# Side-chain changes in a minibinder against an Azospirillum periplasmic heavy metal sensor

Target, a periplasmic heavy metal sensor from Azospirillum: MTRTVQRRWPWYLLVASLAGNMLLGGVFAARFFHHPPPPGPEHAVRRFVERASEALPPADSEILRQAFEAERGTLARMGGNMEELQRRLRTAAAAKPFDAEALNQAFETARTTDMELRRQLDAKVIEVLGRMSEEGRRRLVELGPGRPGPRRQP

Starting minibinder: SEEARRLRENILWFLESKRDMLKLYIALYRIGGPPEDAEYIEAAEEELKITEDLIKFVKKFMPP

Here is the predicted structure of the unmutated complex.
């Protein structure tokens, strides 16, 4: 066994940086005087649906709105799952002694839930695209960032 | 150790998921958000940079 105490200090730095990353989100909000952090995926998707509905044919707009309403709960759960994980990470960063198993369990629970929710959303997206007219799909592409990118991220 | 490898993989999953979600947020707000939502984009872009730096740190200093 040639490992030293030095292999453990990168883990402490990583945990501190992770906690700092979460705290910096709050500091950035305070820097802008009452600038709140984004409320989560439901709010961002709602803004997109509102804009897209103005640009789409009426039948396609209705398909998109109905899909959003059907998946609001799923989107809210995605945000809540990640917020809960972040809270558990902050608690673990402050804990004595450091408990790597508790962290691993927190990550793995969050990952399992996230995978399930993403599967539900992916299925809905595929359904929506399949029901939309060719013109509606074309208009959605024109609204996007204008270059290929991740369509759905695991 | 196995515990350390497992933690590295979980941390990378979290950071990469956060990176991807932040990119999605930025894209959705740029398409759909009114001008006052620009502050959400700015906050997300700042957090994205930090998240990407942490991913680089893990990959460079935390061997598989």

All structures and binding effects here are model predictions, and experiments might show otherwise.

## 1. A43→L/E46→G

In the binder's second helix, A43 had no stable target contact, while E46 formed a salt bridge with target R31. Predicted affinity was much lower after the changes. L43 reached target F28, but G46 made no lasting contact. Losing the charge pair and placing flexible glycine in a helix may have outweighed the added packing.

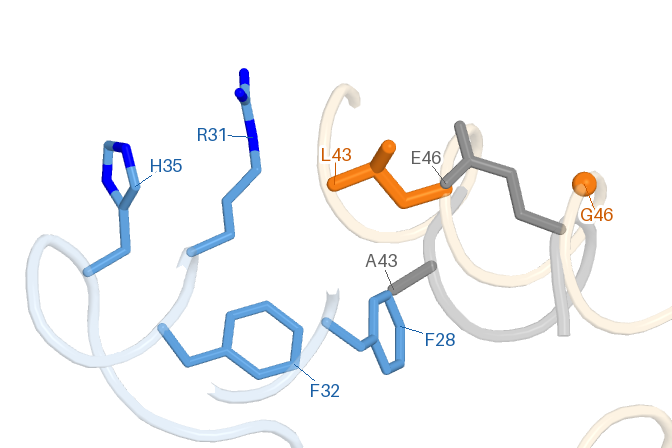
A43→L/E46→G near target F28, R31, F32 and H35, with old side chains gray, new ones orange and target residues blue. In every panel, a dashed line is a polar contact in that particular model; the description keeps to bonds found in a majority of the models.

## 2. Y29→F

Binder Y29, in the first helix, hydrogen-bonded to target H43 and lay against H43, A44 and R47. Removing its hydroxyl had a negative predicted effect. F29 kept that packing and added target P39, but the hydrogen bond disappeared and the binder shifted. The hydroxyl may have helped position the aromatic ring.

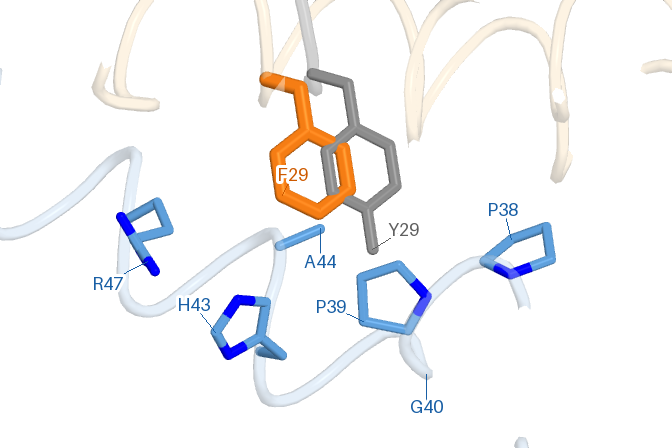
Y29→F with target P39, H43, A44 and R47.

## 3. I11→L

First-helix I11 of the binder touched target L14 and F107. Predicted affinity was essentially unchanged with leucine. L11 retained only F107, suggesting that the L14 contact was dispensable.

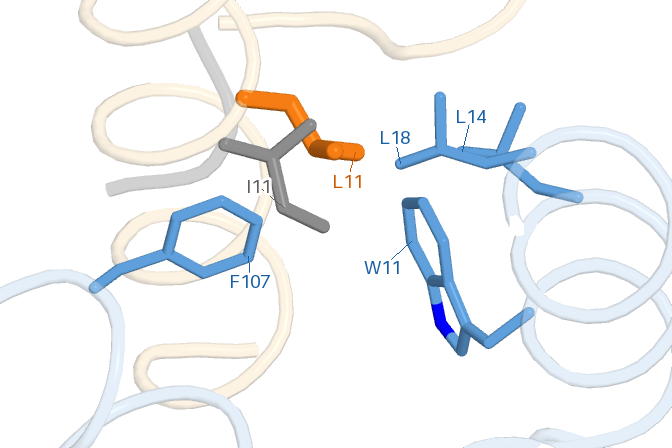
I11→L with target L14 and F107.

## 4. F14→A/T51→L

Binder F14, in the first helix, nestled among target L18, M22, M82, L85, Q86, L89 and F107; second-helix T51 grazed target N21. The pair was predicted to diminish binding. A14 reached only F107, L51 found no steady partner, and the binder moved. A methyl group probably could not fill the largely hydrophobic site occupied by the ring.

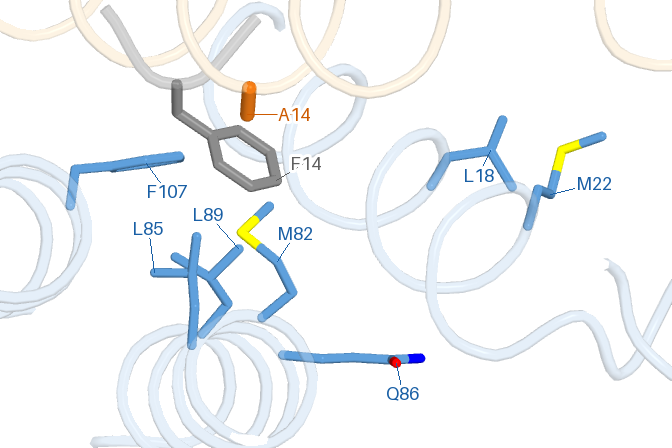
F14→A with target M82, L85, Q86, L89 and F107.

## 5. R8→N/K18→L/L28→K/Y29→G

Along the binder's first helix, R8 brushed target W11, K18 hydrogen-bonded to N21, L28 rested on A44, V45 and F48, and Y29 engaged H43, A44 and R47. The predicted effect was strongly negative, and the binder could not be placed reliably. A charge on the nonpolar patch under binder L28 was a plausible cause, though the changes were not separated.

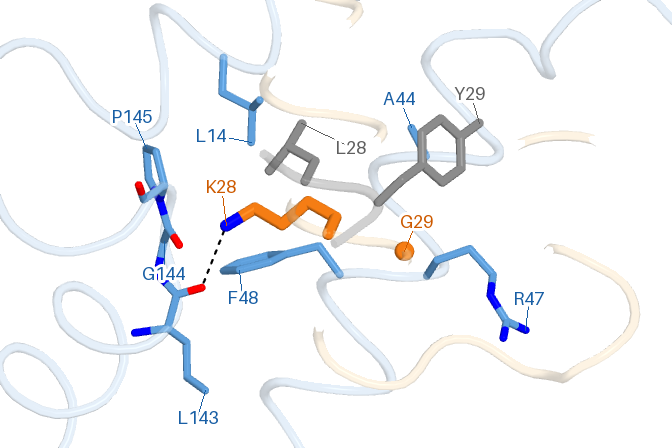
L28→K/Y29→G with target A44, R47 and F48.

## 6. I11→M/D20→Q/E39→Y/E46→D

Binder I11 contacted target L14 and F107, and D20 had no stable partner. In the second helix, E39 touched target H35 and E46 paired with R31. Together, the changes left predicted affinity about level.

M11 met target V15, L18 and F107, Q20 remained free, Y39 stayed on H35, and D46 touched F33. The R31 salt bridge was therefore either dispensable or compensated for, so its loss alone may not explain step 1.

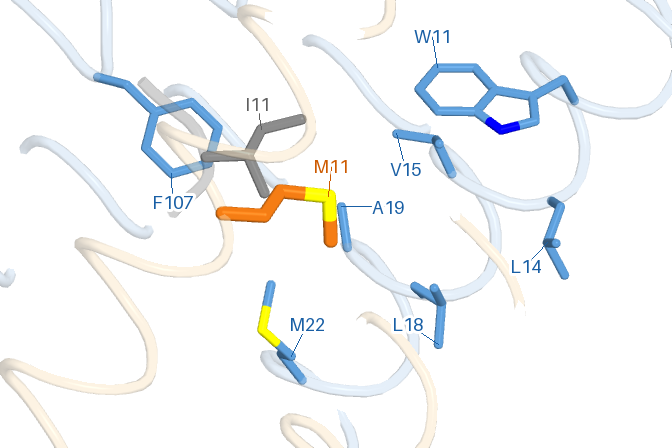
I11→M with target L14, V15, L18 and F107.

## 7. S17→M/Y29→G

In the binder's first helix, S17 skimmed target R118, while Y29 bonded to H43 and covered A44 and R47. Predicted affinity was lower for this pair. M17 packed against R118, but G29 lost its contacts and the binder shifted. Glycine likely left the target surface uncovered and loosened the binder's helix.

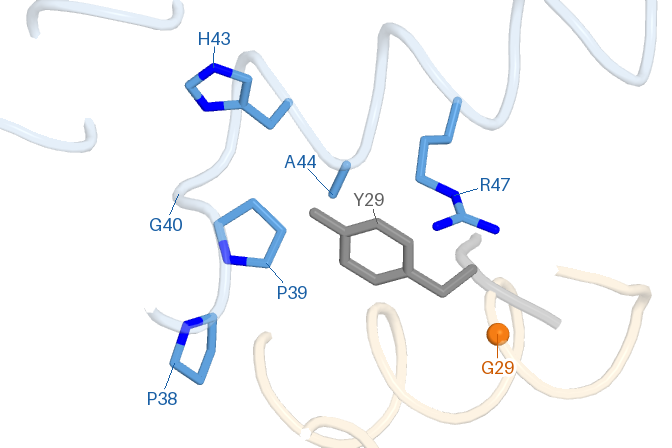
Y29→G with target H43, A44 and R47.

## 8. P34→Y

P34, in the loop between the binder's helices, leaned on target R47. Tyrosine was predicted to boost binding, and this variant became the best design so far.

Y34 kept the R47 contact and hydrogen-bonded to target E50, while binder E36 gained a salt bridge with R47. A ring with a polar tip probably suited this charged surface, since it can both lie along an arginine and bond to a carboxylate.

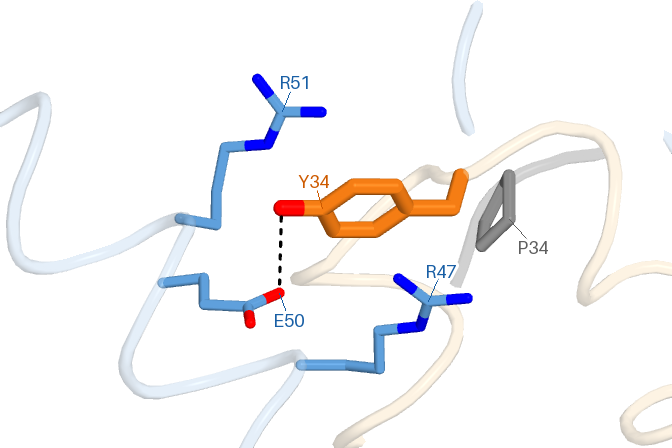
P34→Y with target R47, E50 and R51.

## 9. A4→V/L7→N/W13→Y/G32→D

In the first helix of the best design so far, A4 grazed target W9 and G32 grazed R47 and R51. Binder L7 packed against target L103, N104 and F107, and W13 against M82, L85, A110, R111 and D114. The changes had a large negative predicted effect.

The binder shifted, with V4 free and N7 scarcely reaching target N104. Y13 hydrogen-bonded to target D114 and R118, while D32 touched R51 but approached E54. Lost hydrophobic packing and repulsion between acids may have outweighed the new bonds.

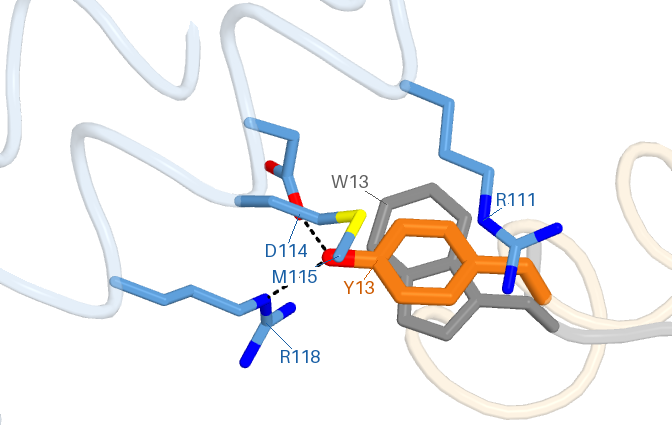
W13→Y with target R111, D114, M115 and R118, the old binder superimposed on the new pose.

## 10. E3→Q/L7→I/F14→R/D37→R

Binder E3 touched target W9 near E101, L7 lay on L103, N104 and F107, and F14 on L85, Q86 and F107. Second-helix D37 formed a salt bridge with target R47. Predicted affinity was far lower, with no dependable binding geometry. Arginine would plausibly be costly both in the nonpolar site of binder F14 and facing target R47.

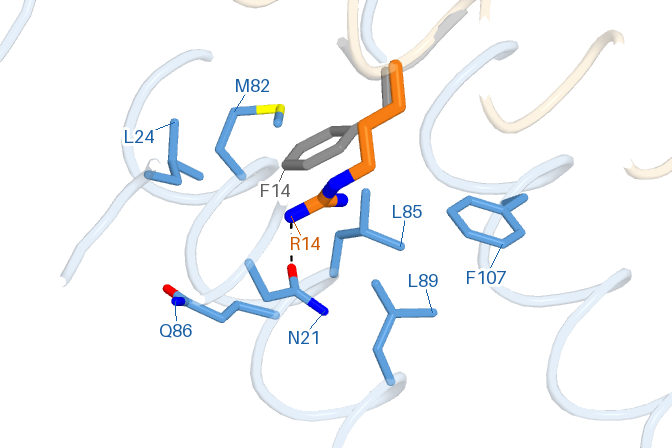
F14→R with target L85, Q86 and F107.

## 11. N10→A/I31→E/Y34→N/I50→V

Binder N10 hydrogen-bonded to target N104, E108 and R111 and touched F107, while I31 packed against F48, L143 and G144. Loop residue Y34 engaged target R47 and E50, and second-helix I50 brushed L24. This set was predicted to diminish binding sharply.

A10 kept only target F107 and N34 only R47; V50 grazed N21. E31 placed a carboxylate against target F48 and L143. That mismatch and the missing hydrogen bonds probably added together.

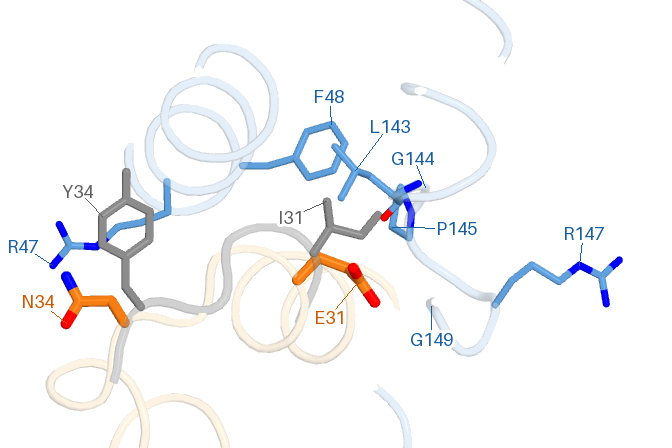
I31→E/Y34→N with target R47, F48, L143 and G144.

## 12. Y29→L/I31→A

Binder Y29 bonded to target H43 and packed on A44 and R47, while I31 met F48, L143 and G144. The predicted effect was roughly neutral.

L29 retained target A44 and R47, A31 retained F48, and binder Y25 gained a hydrogen bond to the target P39 backbone. The H43 bond was thus not essential here, although the contacts did not clearly explain the contrast with step 2.

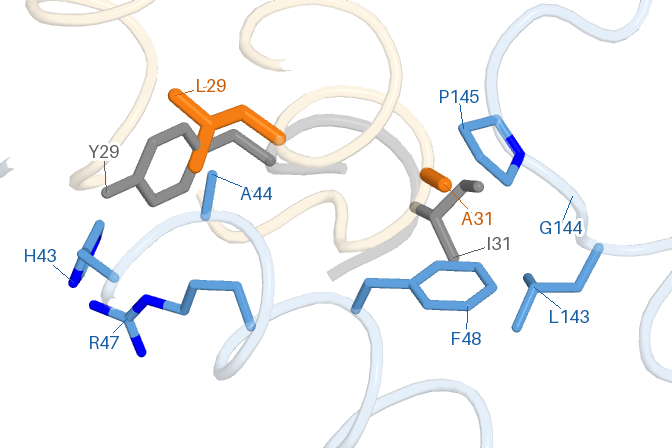
Y29→L/I31→A with target H43, A44, R47, F48 and L143.

## 13. I31→E/G32→E

At the end of the binder's first helix, I31 covered target F48, L143 and G144, and G32 lightly touched R47 and R51. Predicted affinity was much lower with the glutamates. The binder shifted, and E31 and E32 met target R51 and R47, respectively, without forming salt bridges. Alongside steps 11 and 12, this suggested that binder position 31 tolerated shrinking better than charge.

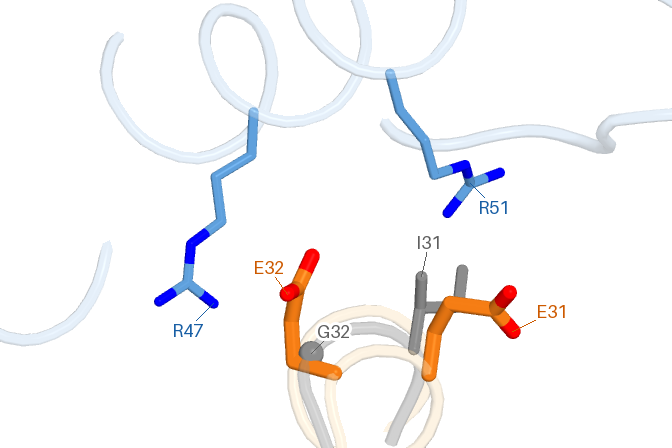
I31→E/G32→E with target R47 and R51, the old binder superimposed on the new pose.

## 14. E3→L/R6→K/K18→E/A43→E

Binder E3 sat by target W9 and E101, while R6 formed salt bridges with E101 and E108 and touched N104. Binder K18 brushed target N21 and Q86, and A43 was free. The predicted effect was negative.

In a shifted pose, L3 packed against target A100, E101 and N104, but K6 lost both salt bridges, and E18 and E43 made only glancing contacts. Lysine may have been unable to span the acids as arginine's broad guanidinium group had.

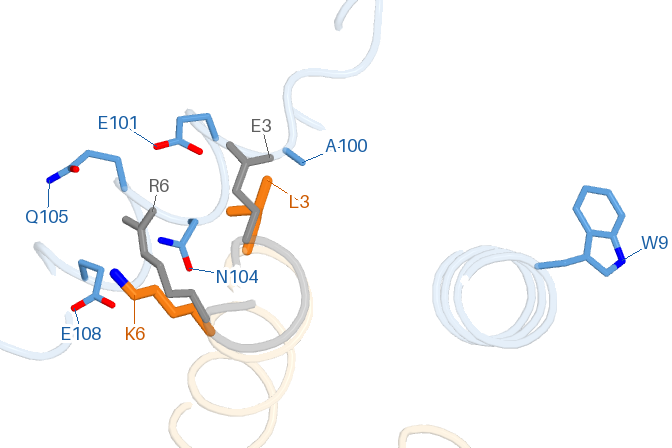
E3→L/R6→K with target A100, E101, N104 and E108.

## 15. E3→V/S17→R/D20→E/Y40→N

Binder E3 touched target W9 near the like-charged E101, S17 skimmed R118, and D20 was free. Second-helix Y40 lay on target P38, P39 and H43. Predicted affinity was higher, making this the best design so far.

The binder repositioned. V3 packed on target A100, and R17 reached M82 and formed a salt bridge with D114, despite lying near R118. E20 grazed target R118, N40 kept P39, and binder Y34 lost its bond to E50. The new charge pair and relief of repulsion near E101 may both have helped, but neither was tested alone.

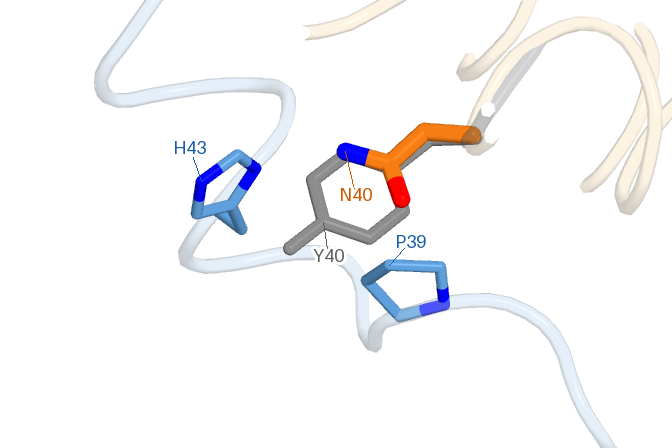
Y40→N with target P39 and H43, the old binder superimposed on the new pose.

## 16. Y25→S/G32→A

In the binder's first helix, Y25 rested on target G40, P41 and A44, and the G32 backbone hydrogen-bonded to R51. The predicted effect was positive, and both changes were kept.

S25 only brushed the target, while A32 preserved the R51 bond and added packing on R47. Binder M21 gained contact with target P41, and Y34 bonded to the R51 backbone. Alanine may have steadied the helix end, and removing the ring may have let neighbors settle closer.

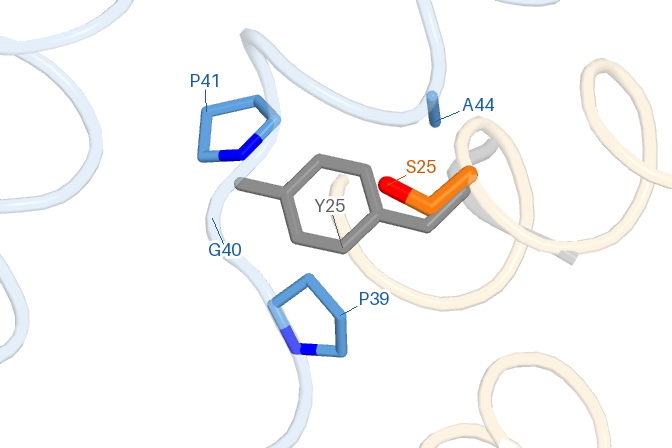
Y25→S with target P39, G40, P41 and A44.

## The final design and the target's preferences

The best design overall combined steps 8, 15 and 16, and its predicted affinity was far higher than at the start: SEVARRLRENILWFLERKREMLKLSIALYRIAGYPEDAENIEAAEEELKITEDLIKFVKKFMPP

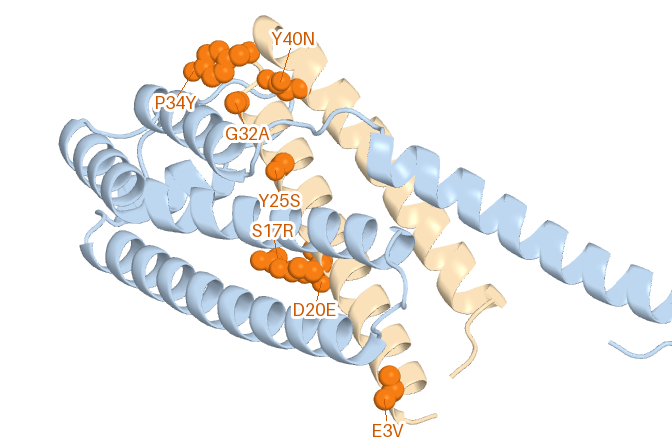
The final complex, with the target pale blue, the binder pale orange and side chains that differ from the start as orange spheres.

The predictions favored a first helix with two hydrophobic anchors. Binder L7 and F14 covered the target surface around L103, F107, M82 and L85, while L28 and a nonpolar residue at 31 covered the patch around F48. Position 11 accepted other flexible or branched nonpolar side chains. In the final model, the second helix added binder L54 and F57 around target F28, though these were never varied.

Around the anchors, the predictions favored matched polar groups: binder R6 facing target E101 and E108, N10 bonding to N104 and E108, R17 paired with D114, and D37 with R47. Tyrosine at binder position 34, beside target R47, E50 and R51, was the only predicted gain isolated to one change. Tyrosine was also preferred to phenylalanine at 29, while V3, S25, A32 and N40 belonged to favorable combinations.

Judging mostly from combined changes, the predictions argued against charges at binder positions 14, 28, 31 and 32, a small residue at 14, a polar one at 7, and glycine at helical positions 29 and 46.